Side-chain preferences of a nanobody designed against YffB

The target is protein YffB from Gammaproteobacteria: MSDTTSHKAFILYGIKNCDTMKKARRWLEDQEILYQFHDYRVDGLSSELLQLFIEQVGWEPLLNTRGTTWRKLSDDQKSAINNTEAAKKLMLEQPSIIKRPLLVSETGNYLLGFNAEQYQQFFFHD

The starting binder is a 121-residue nanobody: QWQLVESGGGLVQAGGSLRLSCTASGFTISNYYMGWYRQTAGNEREWVAWISPRGRIIYADSVKGRFTISRDNAKNTVYLQMNSLKPEDTAVYYCAAIEWGSSRDNYPQYWGQGTPVTVSS

Co-folded model of the target and the binder:
């Protein structure tokens, strides 16, 4: 816990080199919205943080089953991912399997994925 | 050398209004996001409002519709008009200047000293 984190109103979580991350960041920057980018590989991902995500969003929506990280899993590995603990373990080991972006406000509002209309509603309540 | 100085804080009854001012010296606010933050004892600073160099405004949900941020670049000053004040708005209010451009963290480059606001019931 640090006073240096108290100025963050919006945090965008994900992995730097992803097309949807780039689109989300461009939209936020075009709208002149201040946000912190949190790269799981650079800035880390704790068990406690991921548990909070799962509690607010659910592990099933968070799990990216359409990407290369999922496709590289064996059938046995895929079958084992059927509960929170298994999904959490996989996400901690391979953060690239977490759907991105995840936009989080300081007040605890969560928005998974990027869609410009959803972002417009989230920030401007249209 | 540089400074942000807040003023306008004080004691007010619930439902009342206050206008905070923040004047910069030693630098020009024109290219900065200007923000208001507030802090209660034992807690981290909470964002209240931002105004971009071009006038984009974003408010925290807790103050939307009650607070208005504005800037006057010619006077090197940013304002926070606080209406319909509630006891939970009691805090020390800080002005901040944030330079956009960090890829990781938009940390304020300048902070004011703070101006206390107390809202009594």
């Amino acid at each position: 816990m640090s006073d240096t984190t108290s100025h963050k109103a919006f945090i965008l979580y994900g992995i730097k080199n992803c097309d949807t991350m780039k689109k989300a960041r461009r939209w936020l920057e075009d709208q002149e919205i201040l946000y912190q980018f949190h790269d799981y590989r650079v800035d880390g991902l704790s068990s406690e943080l991921l548990q909070l995500f799962i509690e607010q969003v659910g592990w099933e929506p968070l799990l990216n089953t359409r990407g290369t990280t999922w496709r590289k899993l064996s059938d046995d590995q895929k079958s084992a991912i059927n509960n929170t603990e298994a999904a959490k373990k996989l996400m901690l080991e391979q953060p690239s399997i977490i759907k991105r972006p995840l936009l989080v406000s300081e007040t605890g509002n969560y928005l998974l994925g990027f869609n410009a209309e959803q972002y417009q509603q989230f920030f401007f309540h249209d | 050398q540089w400074q942000l100085v807040e003023s306008g804080g004080g004691l007010v009854q619930a439902g009342g209004s206050l206008r905070l001012s923040c004047t910069a010296s030693g630098f020009t606010i024109s290219n900065y996001y200007m923000g208001w933050y507030r802090q209660t004892a034992g807690n981290e600073r909470e964002w209240v409002a931002w105004i971009s160099p071009r006038g984009r405004i974003i408010y925290a949900d807790s103050v939307k519709g009650r607070f208005t941020i504005s800037r006057d670049n010619a006077k090197n000053t940013v304002y926070l008009q606080m209406n319909s004040l509630k006891p939970e708005d009691t805090a020390v209010y800080y002005c901040a200047a944030i330079e956009w451009g960090s890829s990781r963290d938009n940390y304020p480059q300048y902070w004011g000293q703070g101006t206390p606001v107390t809202v009594s019931s």

Residues are numbered sequentially along each chain, not by an antibody scheme. The site joins the target's N-terminal loop and strand residue F10 to the loop from E32 to Y35. Initially, the binder's CDR2 surrounds the acidic target E32, framework W47 and CDR2 W50 cover target A9 and F10, and all three CDRs meet at target L34. Structures and binding outcomes alike are computed, and none has been checked by experiment.

With D105→S installed in CDR3, the nanobody is predicted to be an inferior binder. The aspartate only grazes target H7 and K8, and the serine variant cannot be placed reliably, so the contacts leave the loss unexplained.

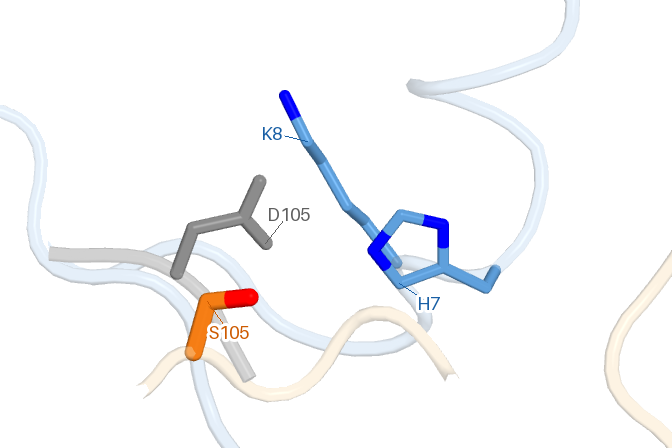
D105→S is laid onto the earlier pose, with the old side chain gray, the new one orange and target H7 and K8 blue. Throughout, dashed lines are the polar contacts of just the one model drawn; the text follows the consensus of the predictions, so the two can differ.

For G101→E + D105→S, the computed result is a gain over the starting design. Position 101 makes no lasting contact before or after, and S105 makes none either. Since the serine alone is unfavorable, E101 evidently makes the difference, perhaps through the conformation of CDR3. Both mutations are carried forward.

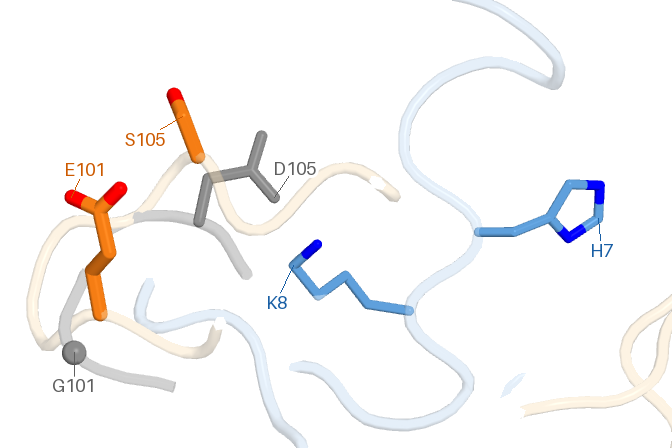
G101→E + D105→S is shown with target H7 and K8.

If we introduce P108→T, we see much tighter predicted binding. The proline has no stable contact at this stage and the threonine only brushes target K8, but the pose shifts. Binder S105 now hydrogen-bonds to target R25 and Y35, while binder R104 loses its salt bridge to target D43. Removing proline's backbone constraint may let CDR3 settle differently, and the mutation is kept.

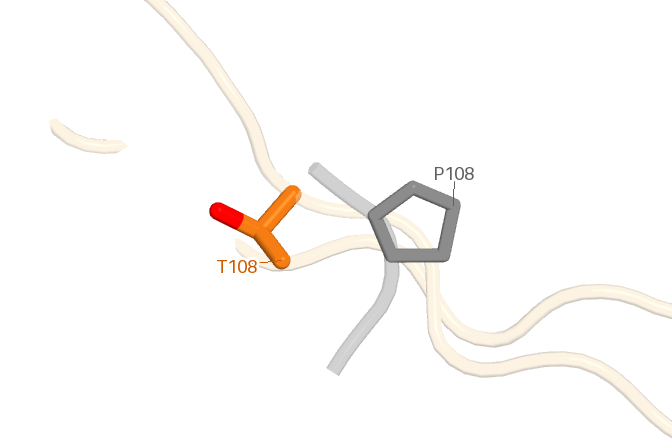
P108→T is shown with no target residue near enough to draw.

The binder is changed by S52→R, and a large predicted impairment follows. Serine hydrogen-bonds to target E32, whereas arginine forms a salt bridge with it and bonds to the backbone of target Q31. Binder R56 loses its packing on E32, which suggests that another arginine crowds CDR2 despite its complementary charge.

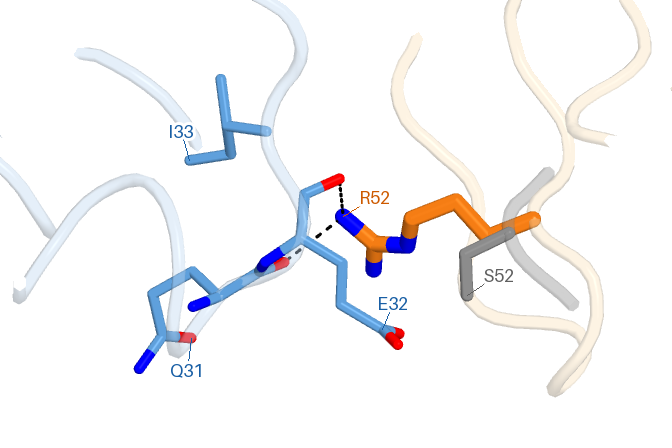
S52→R is shown with target Q31, E32 and I33.

The W50→V + R56→M design is judged far worse in modelled binding than the best design so far. W50 covers target A9, F10 and L34, and R56 hydrogen-bonds to target Q31. No dependable pose emerges for the variant. Losing the broad indole surface is a plausible cause, although the two mutations are not separated.

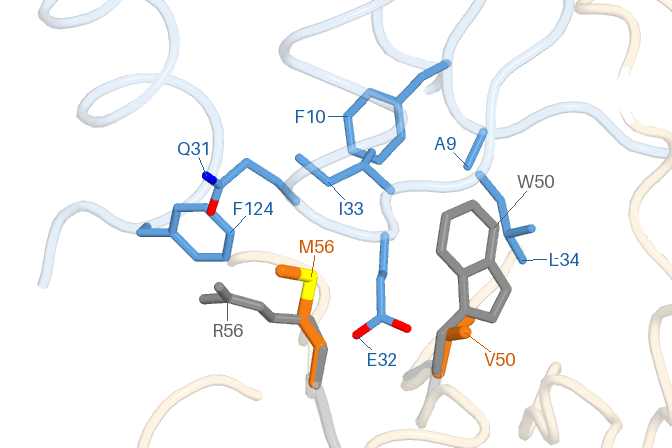
W50→V + R56→M is laid onto the earlier pose beside target A9, F10, Q31 and L34.

With Y33→N + I58→V + Y107→F installed, the binder is expected to be far inferior. Y33 in CDR1 lies against target E32 and L34, I58 meets target I33 and F124, and Y107 hydrogen-bonds to the target backbone at H7 and A9. Each replacement removes surface or a bonding group, but the new pose is too uncertain to assign blame.

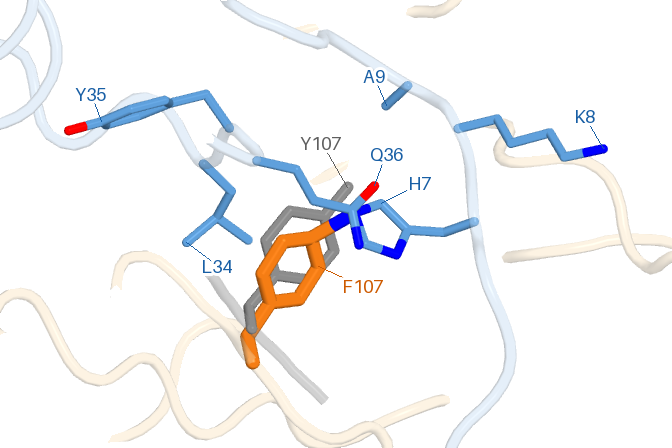
Y107→F is shown with target H7 to A9 and L34 to Q36.

For I58→V + Y107→W, the computed result is a large loss. V58 touches target F10 in place of I33 and F124. The tryptophan still rests on target K8, L34 and Y35 and reaches Q36, but makes none of the tyrosine's hydrogen bonds. Backbone bonds from binder R45 to target H7 and binder W47 to target E106 also vanish, so extra aromatic bulk seems a poor substitute for polar anchoring.

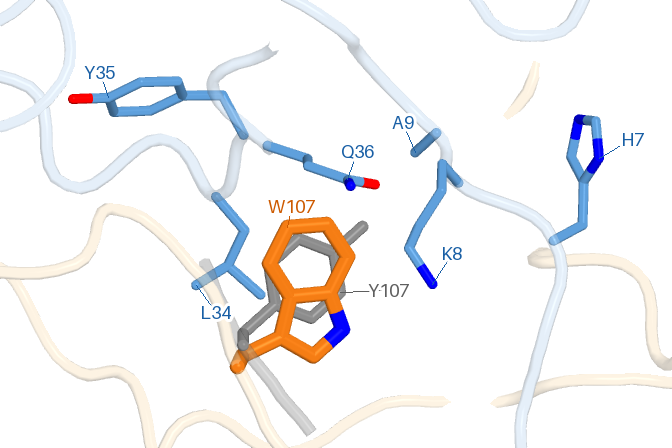
Y107→W is shown with target H7 to A9 and L34 to Q36.

If we introduce I98→G, we see looser predicted binding. This CDR3 isoleucine lies against target L34, which glycine cannot reach. Binder Y37 gains a bond to the backbone of target H7, but binder Y107 and Q109 lose backbone partners in that loop. The isoleucine may both cover the leucine and steady CDR3.

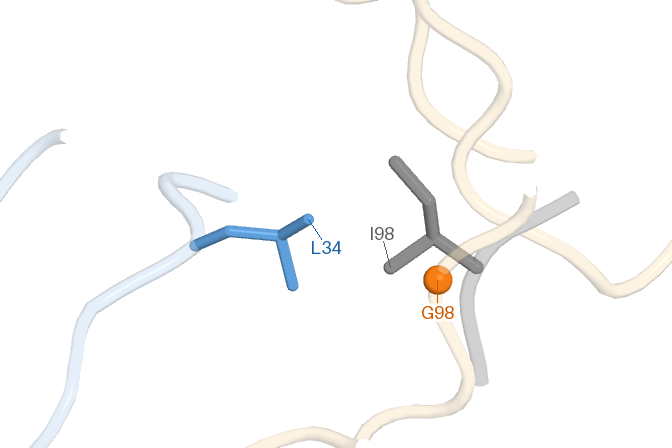
I98→G is shown with target L34.

The binder is changed by S52→T + Y107→V + Q109→G, and modelled binding is severely impaired. T52 preserves the hydrogen bond to target E32, but V107 gives up the tyrosine's contacts and merely skims target T4 and T5. In the shifted pose, position 109 bonds to the backbone of target D3 instead of H7. The CDR3 mutations look the likelier cause, though neither is isolated.

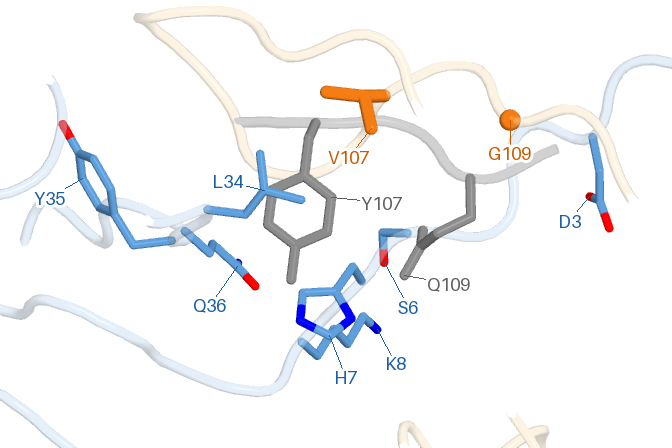
Y107→V + Q109→G is shown with target D3, H7, K8, L34 and Y35.

The W50→G + R56→S + N106→S design is predicted to bind far worse than the best design so far. It strips the indole from target A9, F10 and L34 and shortens the side chains that bond to target Q31 and K8. Its position on the target is unresolved, as with the other design lacking W50.

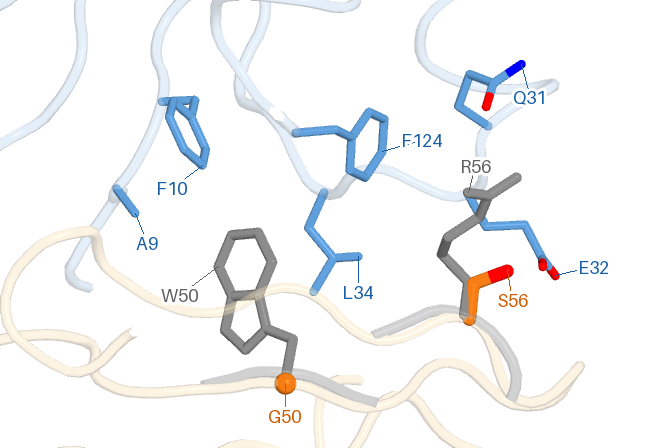
W50→G + R56→S is laid onto the earlier pose beside target A9, F10, Q31 and L34.

With Y33→K + Q109→N installed, the binder is predicted to be much inferior. Lysine puts a flexible, charged chain where a ring covers target E32 and L34, and asparagine shortens the amide that reaches the backbone of target H7. Either could matter, and there is no trustworthy pose to decide between them.

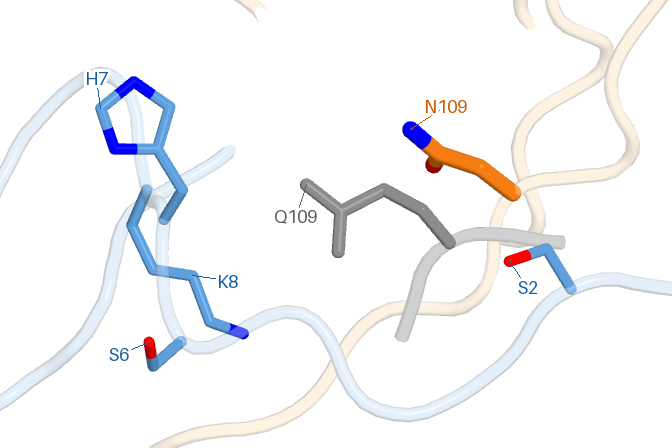
Q109→N is shown with target S2, S6, H7 and K8.

For Y107→F alone, the computed result is a loss. The ring stays on target L34 and Y35, but the hydrogen bonds to target H7, K8 and A9 disappear, as does the bond from binder S105 to target R25. Only a hydroxyl is removed, so that group appears to help align the surrounding interface.

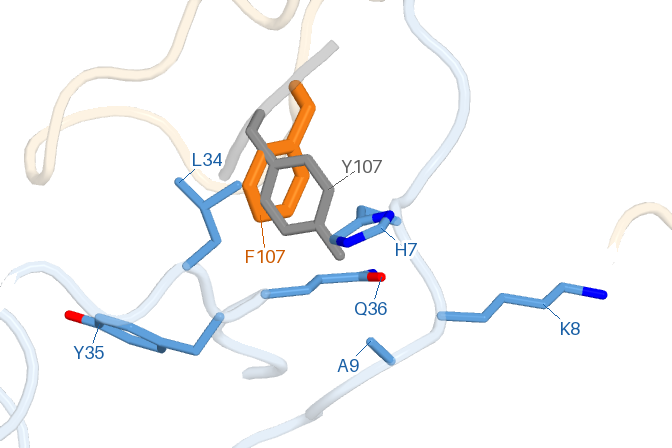
Y107→F is shown with target H7 to A9 and L34 to Q36.

If we introduce I58→V, predicted binding holds about steady. Valine trades packing on target I33 and F124 for glancing contact with F10, F123 and F124. Binder W50 picks up target I33 and binder Y33 bonds to the backbone of target E32, perhaps in compensation. The mutation is not kept, but its neutrality points to W107 as the main liability in their earlier pairing.

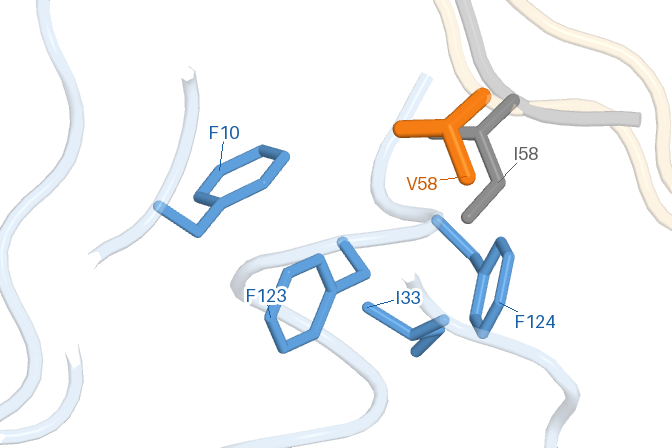
I58→V is shown with target F10, I33, F123 and F124.

The binder is changed by R54→N + R56→K + I58→M, and a predicted enhancement follows. N54 replaces a salt bridge to target E32 with a hydrogen bond, and K56 stays against E32 while releasing target Q31 and F124. M58 fits against target F10, I33 and F123. A flexible methionine may suit this hydrophobic patch, and smaller polar residues may ease crowding, but the credit belongs to the set. All three are carried forward.

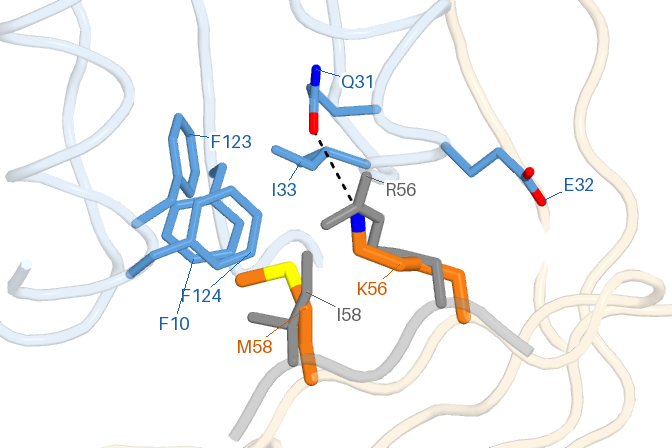
R56→K + I58→M is shown with target F10, Q31, E32, I33, F123 and F124.

The N54→H design is judged about equivalent in modelled binding to the best design so far. Histidine, like asparagine, touches and hydrogen-bonds to target E32, so either donor seems adequate. A new bond from binder K64 to the backbone of target F124 brings no clear benefit, and N54 stays.

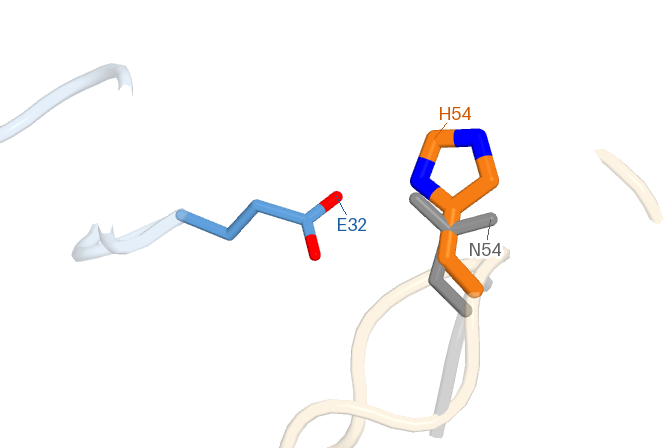
N54→H is shown with target E32.

With I98→G installed alongside the revised CDR2, the binder is expected to be inferior. Position 98 again loses target L34, and this time binder W100 leaves it too. New contacts with target H7 and F124 apparently do not make up for uncovering the leucine.

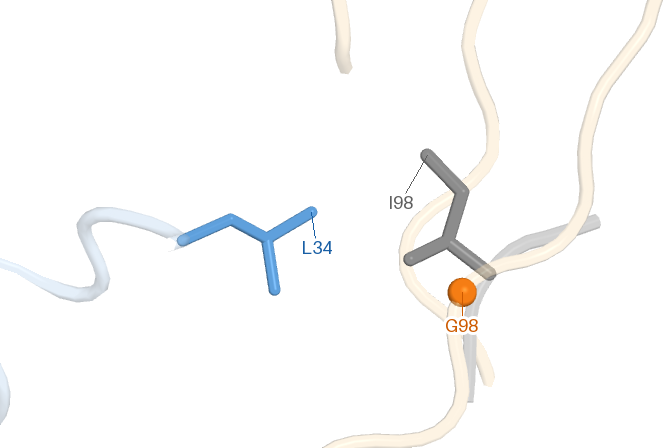
I98→G is shown with target L34.

For Y107→F in the best design so far, the computed result is a large loss. Phenylalanine lies against target A9, L34 and Y35 but lacks the tyrosine's hydrogen bonds to K8 and A9, and binder R45 again loses its backbone bond to target H7. The hydroxyl thus appears important in both backgrounds.

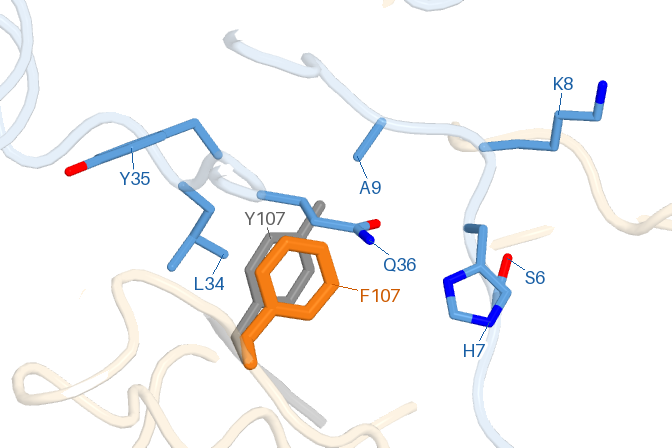
Y107→F is shown with target S6 to A9 and L34 to Q36.

The best design overall, predicted to bind far better than the start, carries R54→N + R56→K + I58→M + G101→E + D105→S + P108→T: QWQLVESGGGLVQAGGSLRLSCTASGFTISNYYMGWYRQTAGNEREWVAWISPNGKIMYADSVKGRFTISRDNAKNTVYLQMNSLKPEDTAVYYCAAIEWESSRSNYTQYWGQGTPVTVSS

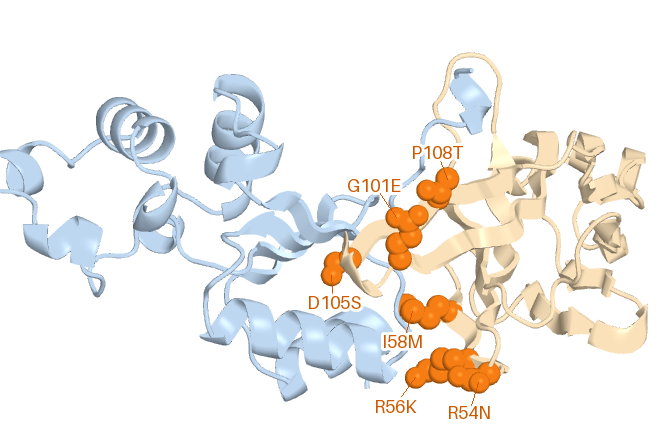
The final complex is shown with the target pale blue, the binder pale orange and the mutated side chains as orange spheres.

The predictions favor a binder that covers the target's hydrophobic residues and hydrogen-bonds to its N-terminal loop. In the confidently modelled final interface, binder Y33, W50, I98, W100 and Y107 surround target L34, while binder W47 and M58 cover target F10. The clearest preferences are for tyrosine at binder position 107, supplying both ring and hydroxyl, and a hydrophobic side chain at 98. Elsewhere in CDR3, threonine is favored over proline at 108, and S105, accompanied by E101 and T108, bonds to target R25.

Around target E32, the predictions favor a small hydrogen-bond donor at binder position 52 and asparagine or histidine at 54, together with K56 and M58. They argue against arginine at 52, glycine at 98 and every replacement tried for Y107. Removing the rings of binder Y33 or W50 also looks unfavorable, although that evidence comes only from combined mutations.